Target, the bacterial HigA-family addiction module antidote protein: MSNKKNLLPMIHPGEILLEEFIRPLDLSLAAVSRATSIPASRLTEITKCRRSITAETALRLARFFGTTPAFWVGLQAEHDLEAAERAVGKKVKKEVTALAR

Starting minibinder, 82 residues: NELIERLEIYLRAFFQDLKDQGYDPRVAEVLEAVKAAESPREFLEEAKKFREFGDPRNLVAGFALGVLDKLEAAVEEAERAQ

Co-folded model of the target and the binder:
């Protein structure tokens, strides 16, 4: 294993929601939708990694699954940072110089 | 190994959440140790200490224990494949 600072796999929180919460508990998306009042289509898009987890969605998932809301918000933020790094990281490095001391 | 890297990210997230919930003071020690780990084997050995006090009656602790089992299997498989 190499030491890969600042290089993370692309992890969407929808993948974690589906693979580590929903499937191990043998739940359906419909059951989760009913329990959380999140629209079923929104849950589908989240678990297919096509939609972000908003703060409100994080509150609902946190209450249902027993996490903090920060768990979901934090995972979404990490995903968004990695996506931005891949999209504009080189541009930012070229255009912005660290503050000199 | 992409699977190992994913499971490490998941487990750090679960330990952070347990720490934020105030689950057990030892969680902070485990979290800092796994963040400092320099190899999958080191990560696994530090993460395994959670088994000493993790109680699956707490849902998040149960999820963390489940991911830990998956990580252990993945690390052992990667080592056998070498």
């Amino acid at each position: 294993m190499s030491n890969k600072k600042n290089l993370l796999p692309m992890i969407h929180p929808g993948e974690i929601l589906l693979e580590e919460f929903i499937r191990p508990l043998d739940l359906s998306l419909a059951a989760v939708s009913r329990a959380t009042s999140i629209p079923a289509s929104r849950l589908t898009e989240i678990t297919k990694c096509r939609r972000s987890i908003t703060a409100e969605t994080a509150l609902r998932l946190a209450r249902f699954f027993g996490t903090t809301p920060a768990f979901w918000v934090g995972l979404q933020a990490e995903h968004d940072l990695e996506a931005a790094e891949r999209a504009v990281g080189k541009k930012v490095k070229k255009e912005v110089t660290a503050l000199a001391r | 190994n992409e699977l190992i890297e994913r499971l490490e990210i998941y487990l750090r997230a679960f330990f952070q959440d347990l720490k934020d919930q105030g689950y057990d003071p030892r969680v902070a020690e485990v979290l800092e140790a796994v963040k400092a780990a320099e190899s999958p084997r080191e990560f696994l050995e530090e993460a395994k200490k959670f088994r000493e006090f993790g109680d699956p009656r707490n849902l998040v602790a149960g999820f963390a224990l489940g991911v830990l089992d998956k990580l252990e299997a993945a690390v052992e498989e990667a080592e056998r494949a070498q």

The target site is a hydrophobic patch formed by I11, I16, F21, L25, F71 and L75, bordered by acidic E15 and E20 and a loop carrying T67 and T68. The binder covers it with helices 1 and 4. All structures and effects on binding described here are computed predictions, not measurements. Each set of swaps is made on the working design, the best one so far.

The first design is F14->L + L59->I. Binder F14, in helix 1, lies against target F21 and F71, while L59, in helix 4, grazes target F65. With these swaps engineered in, the target is predicted to find the binder a far looser partner. L14 keeps F71 but loses F21, and I59 remains marginal, suggesting that leucine cannot span the two target rings.

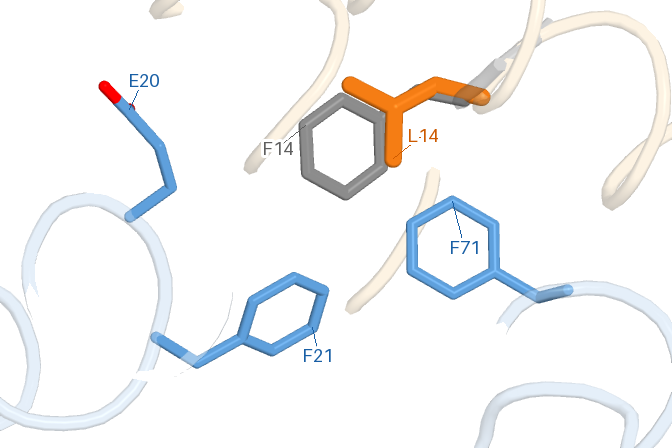
F14->L beside target E20, F21 and F71, with the old side chain gray, the new one orange and target residues blue. Only one of the repeated predictions is pictured each time, with dashes for its possible hydrogen bonds; the discussion ignores those that don't recur across predictions.

F14->L + D17->A + L59->Y also alters binder D17, which touches target T67, T68 and F71 and hydrogen-bonds to the side chain and backbone of T68. Once these swaps are introduced, the modelled interaction weakens sharply. No reliable pose emerges, although alanine's inability to make those hydrogen bonds may contribute.

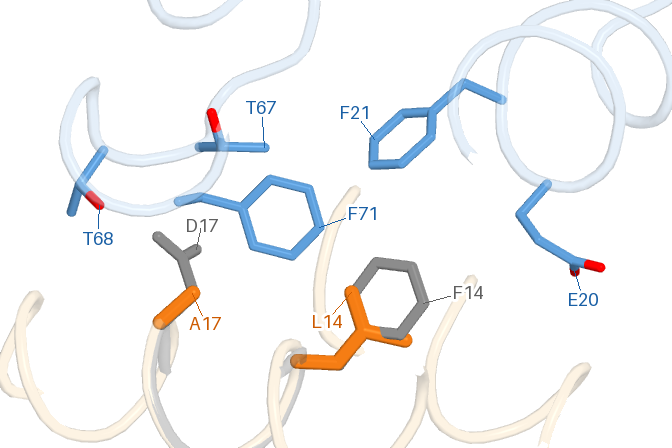
D17->A and F14->L, laid onto the earlier pose, near target F21, T67, T68 and F71.

F63->Y adds a hydroxyl to a helix 4 ring resting on target F21 and L25. With it, the binder is expected to bind less tightly. Y63 keeps both neighbors, so the cost may lie in bringing a polar group into a hydrophobic contact.

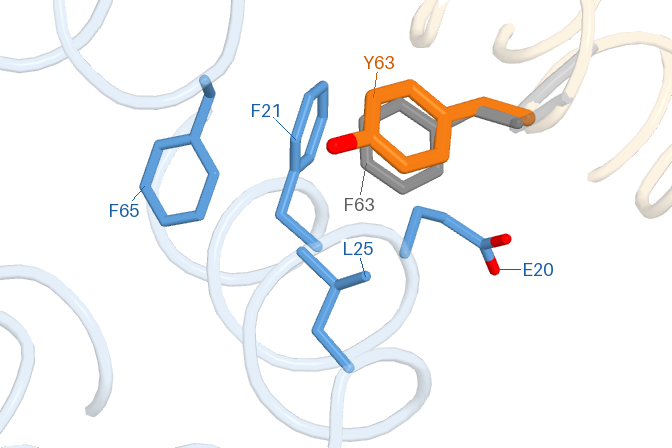
F63->Y beside target F21, L25 and F65.

E5->R + D17->E reverses a charge next to target P9 and lengthens the acid at target T68. The target is predicted to find this a looser partner. R5 moves to target L8, and E17 preserves the hydrogen bonds, but binder V60 leaves target T67. The longer acid may shift the fit, though neither swap is isolated.

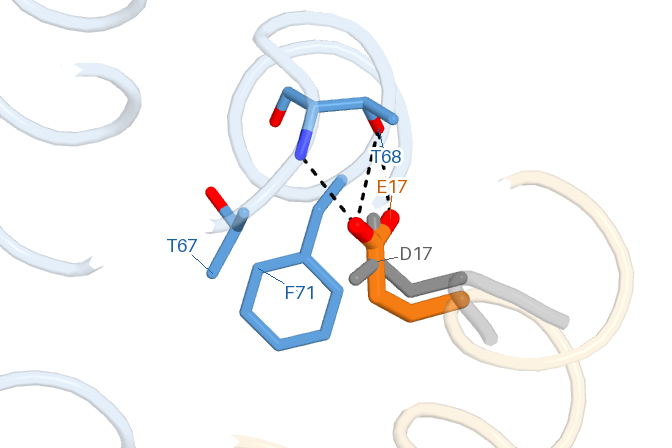
D17->E at target T67, T68 and F71.

E2->R changes a binder residue with no consistent target contact. Once it is introduced, the computed interaction weakens. R2 reaches target P9 and binder E5 picks up target L8, gains that do not explain the decline.

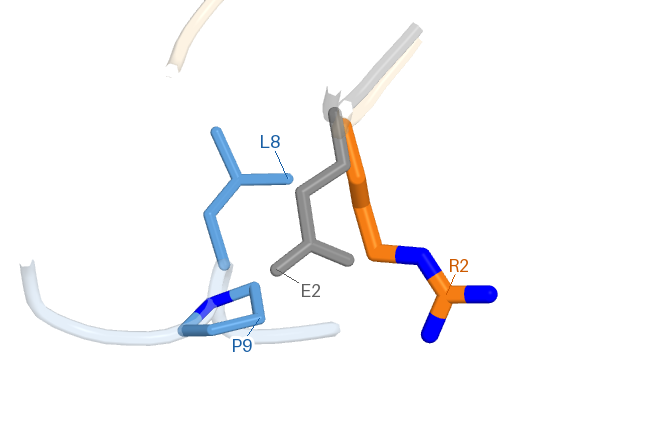
E2->R near target L8 and P9.

E5->T + D17->M + P40->F replaces the binder's neighbor of target P9, its hydrogen-bond partner for target T68, and a helix 3 proline outside the interface. The binder is expected to bind much less tightly. Its placement becomes uncertain. Methionine cannot reproduce the carboxylate's bonds, but the other swaps may share the blame.

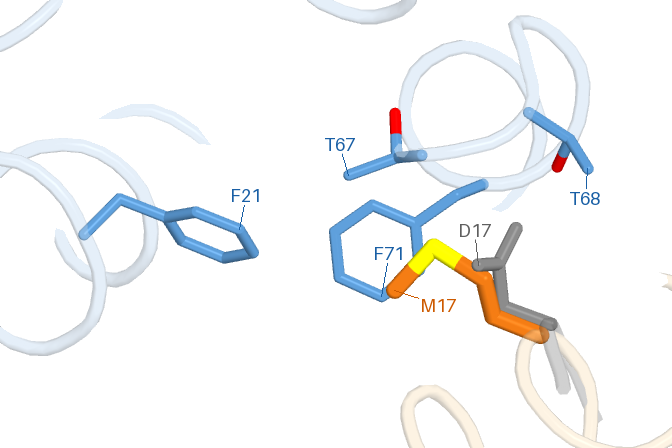
D17->M with target F21, T67, T68 and F71.

A13->G + F14->L trims adjacent binder residues, the first touching target F71 and L75, the second target F21 and F71. The prediction is a far looser partner for the target. There is no dependable pose to inspect; plausibly, glycine both removes packing surface and destabilizes the helix.

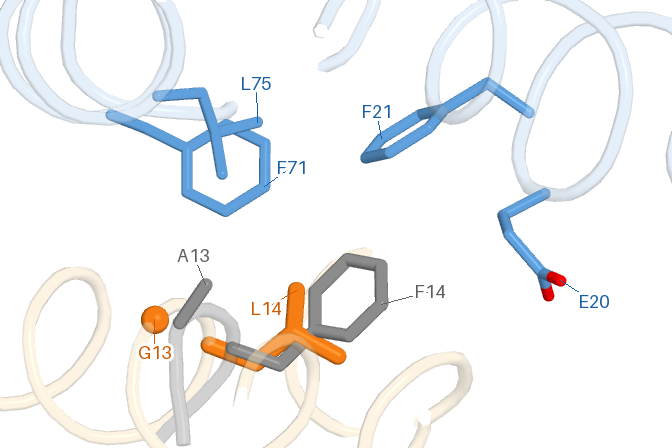
A13->G and F14->L near target F21, F71 and L75.

D20->S removes a binder charge that only brushes target T68. Once the swap is made, the modelled interaction weakens. Serine stays just as peripheral, while binder E5 and Q21 gain contact with target L8 and T68, respectively. The contacts offer no clear cause.

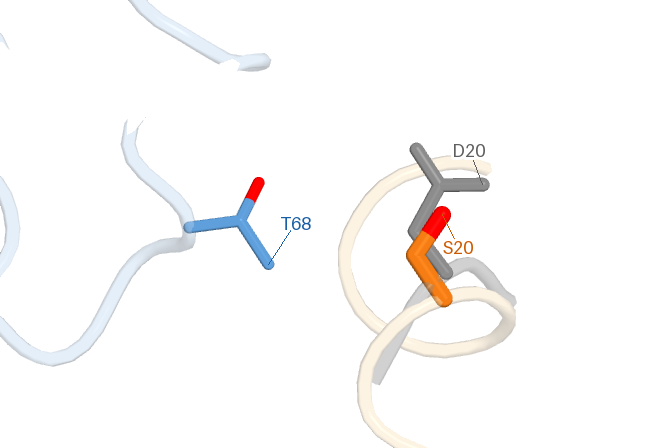
D20->S beside target T68.

F14->L now appears alone, replacing the ring between target F21 and F71. With this swap, the binder is expected to bind less tightly. L14 retains only F71, and although binder Q21 gains target T68, the lost aromatic contact probably matters more. The starting sequence remains the working design.

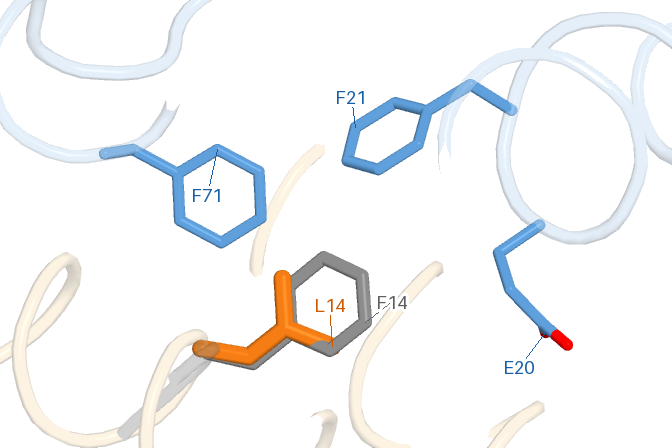
F14->L with target E20, F21 and F71.

A13->F enlarges the small side chain facing target F71 and L75. If it is engineered in, the target is predicted to find the binder a tighter partner, and this becomes the working design. F13 keeps both contacts and extends to target G74 and E78. Glycine has no side chain, so G74 probably leaves a hollow that a ring can cover. Elsewhere, binder Q21 gains target T68, and binder Y10 loses its hydrogen bond to target E15.

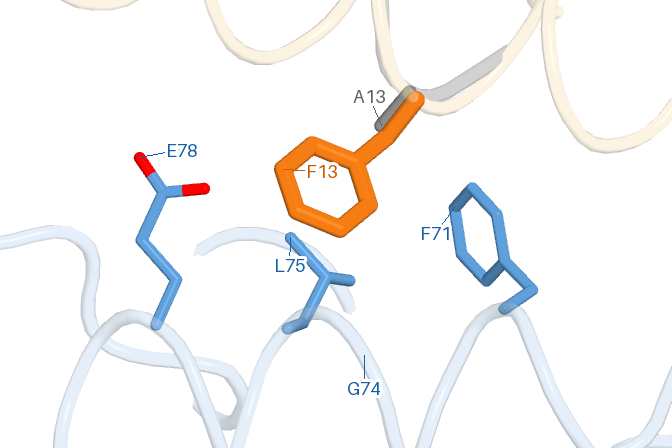
A13->F against target F71, G74, L75 and E78.

E5->R + F14->L alters binder contacts with target P9 and with target I16, F21 and F71, respectively. Once the pair is introduced, the computed interaction weakens greatly. R5 forms a salt bridge with target E82 but approaches the like charge of target R86. L14 holds only F71, while binder F63 loses target L25 and binder V67 loses target E20, suggesting a disturbance that spreads to helix 4.

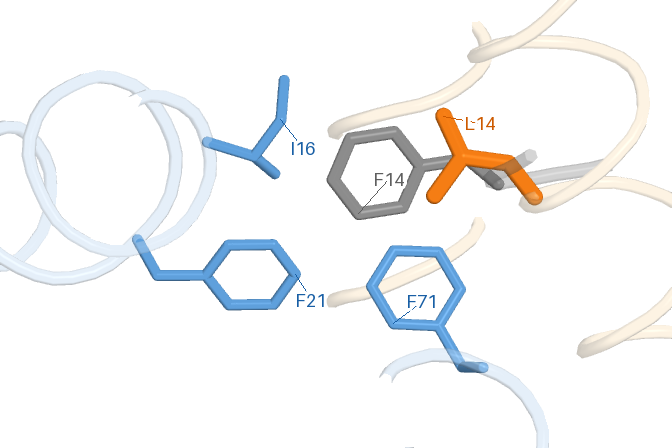
F14->L among target I16, F21 and F71.

E2->D + F13->L shortens an acid now touching target P9 and replaces the ring covering target F71, G74, L75 and E78. The binder is expected to bind far less tightly. D2 shifts to target L8, L13 keeps only G74 and L75, and packing against target T67, T68 and E20 thins. Leucine seems to lack the necessary breadth, though D2 may also contribute.

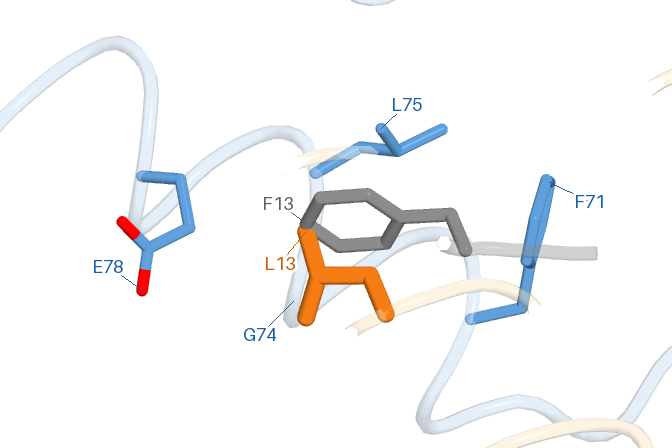
F13->L at target F71, G74, L75 and E78.

E2->R + E5->R + R6->K changes binder residues that all touch target P9, with R6 also pairing with target E15. The target is predicted to find this a tighter partner, and all three swaps join F13 in the working design. R2 hydrogen-bonds to the backbone of target P9 and M10, lies along P9 and I11, and pairs with E15. K6 forms salt bridges with target E15 and E19, and binder Y10 bonds to the backbone of target I16. R5 sits near target R86, a possible repulsion. Better charge matching is a likely reason, but since E2->R alone fared worse on the starting design, its value apparently depends on context.

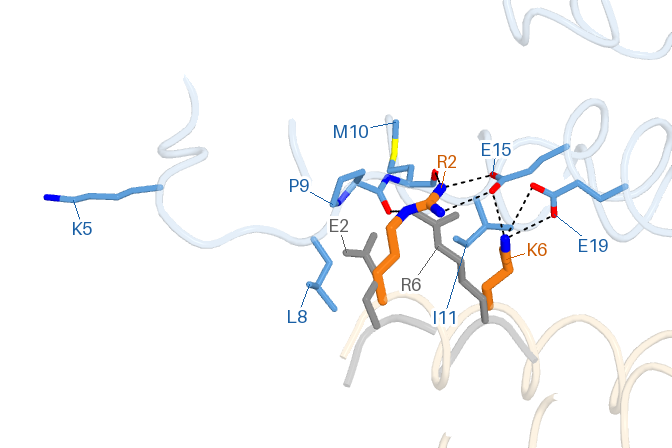
E2->R and R6->K near target P9, M10, I11, E15 and E19.

R5->Y removes the binder's positive charge beside target R86. Once it is introduced, the modelled interaction persists essentially unaltered, and R5 is kept. Y5 settles against target L8 and I11 while binder R2 loses I11, so gains and losses may cancel.

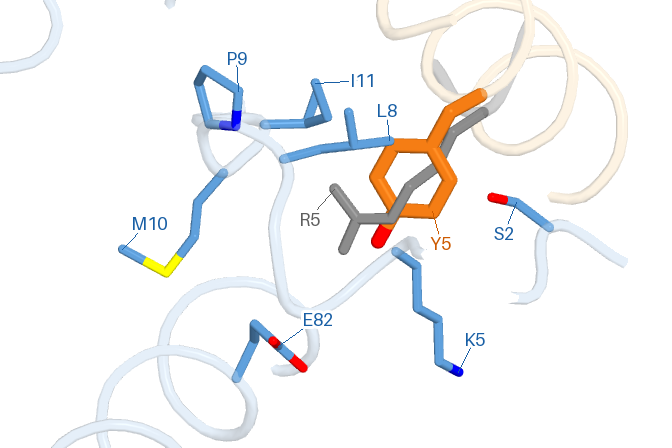
R5->Y with target L8, I11 and E82.

N1->Q + K6->T changes a terminal residue grazing target L8 and the lysine that touches target I11 and pairs with E15 and E19. The binder is expected to bind less tightly. Q1 has no lasting contact, T6 keeps only I11, and binder R2 loses I11 and its hydrogen bond to target P9. The missing salt bridges are the likeliest cost.

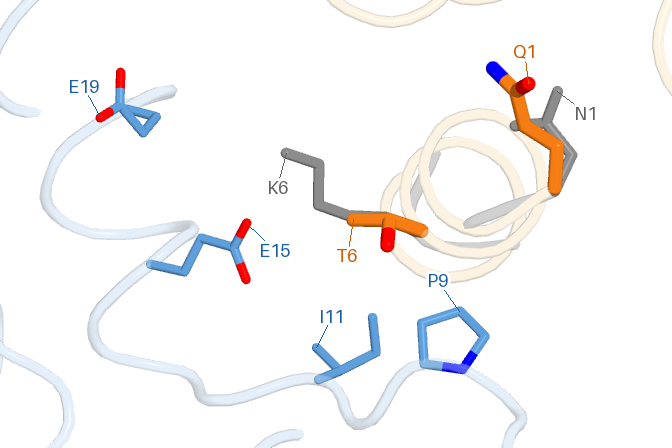
K6->T and N1->Q near target P9, I11, E15 and E19.

K6->Y puts a ring in place of that same partner of target E15 and E19. The target is predicted to find the binder a much looser partner. Y6 lies against target M10 and I11 without salt bridges, and binder R2 loses I11 and its backbone hydrogen bonds, although binder L59 gains target F65. Position 6 appears to need its charge, and a ring may also crowd R2.

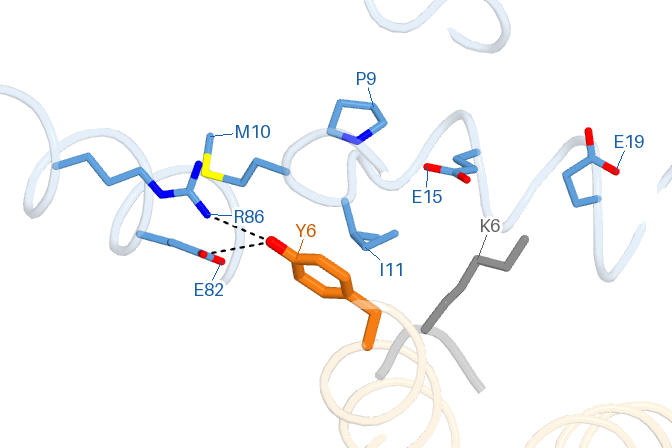
K6->Y beside target M10, I11, E15 and E19.

L7->Y + Y10->A changes a leucine with no regular target contact and a tyrosine that covers target I11, I16 and E20 and bonds to the I16 backbone. Once both swaps are introduced, the computed interaction strengthens, and they are carried forward. Y7 only skims E20, and A10 only skims I16. Binder K6 gains I16 as binder F14 loses it, and binder R5 pairs with target E82. Removing the bulky Y10 may let helix 1 seat better, but the two swaps' effects cannot be separated.

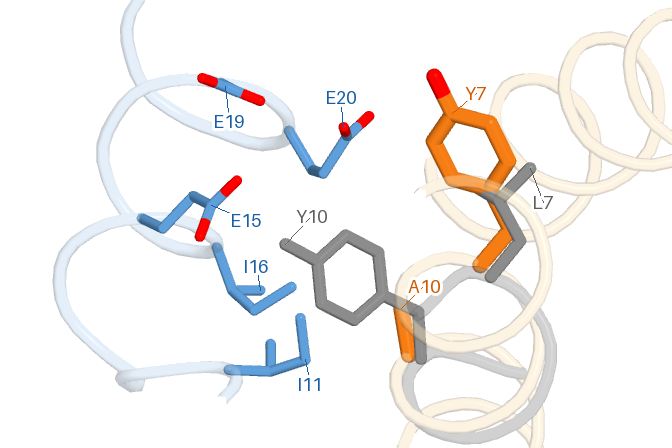
Y10->A and L7->Y near target I11, I16 and E20.

K6->R + R12->K + F14->L alters the binder's salt bridges to target E15 and E19, its salt bridge to target E78, and its ring at target F21 and F71. The binder is expected to bind about as tightly, and the working design stands. R6 pairs with target E15 and E20, K12 scarcely reaches E78, and L14 again loses F21. New packing by binder Y7, A10 and F63, against target E20, I16 and F65 respectively, may offset the losses.

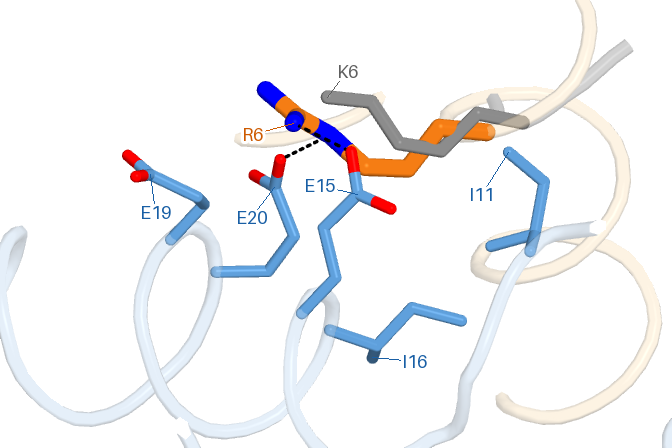
K6->R among target I11, E15, E19 and E20.

The best design overall carries E2->R + E5->R + R6->K + L7->Y + Y10->A + A13->F and is predicted, with a confidently modelled interface, to bind far more tightly than the start: NRLIRKYEIALRFFFQDLKDQGYDPRVAEVLEAVKAAESPREFLEEAKKFREFGDPRNLVAGFALGVLDKLEAAVEEAERAQ

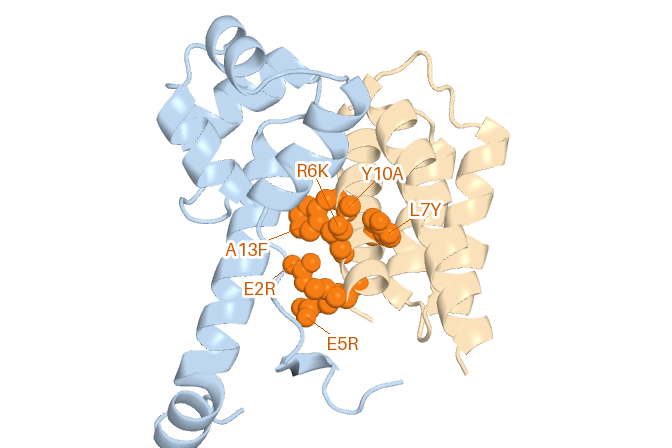
The final complex, with the target pale blue, the binder pale orange and side chains that differ from the start as orange spheres.

For this target, the predictions favor an aromatic center: binder F13 over target G74 and L75, binder F14 spanning target F21 and F71, and binder F63 against target F21 and L25. At one edge, they favor binder D17 hydrogen-bonded to target T68. At the other, they favor long, positive side chains at binder positions 2 and 6 facing the acidic patch around target E15, with R2 succeeding only alongside other swaps. Binder position 5 accepts arginine or tyrosine, and alanine at 10 is favored together with tyrosine at 7.

The predictions disfavor uncharged threonine or tyrosine at binder position 6, tyrosine at 63 and, for unclear reasons, serine at 20. Leucine at 14 is costly alone and tolerated in only one combination. Every design that replaces binder D17, or puts glycine or leucine at 13, is predicted to bind less well, though each carries other swaps too.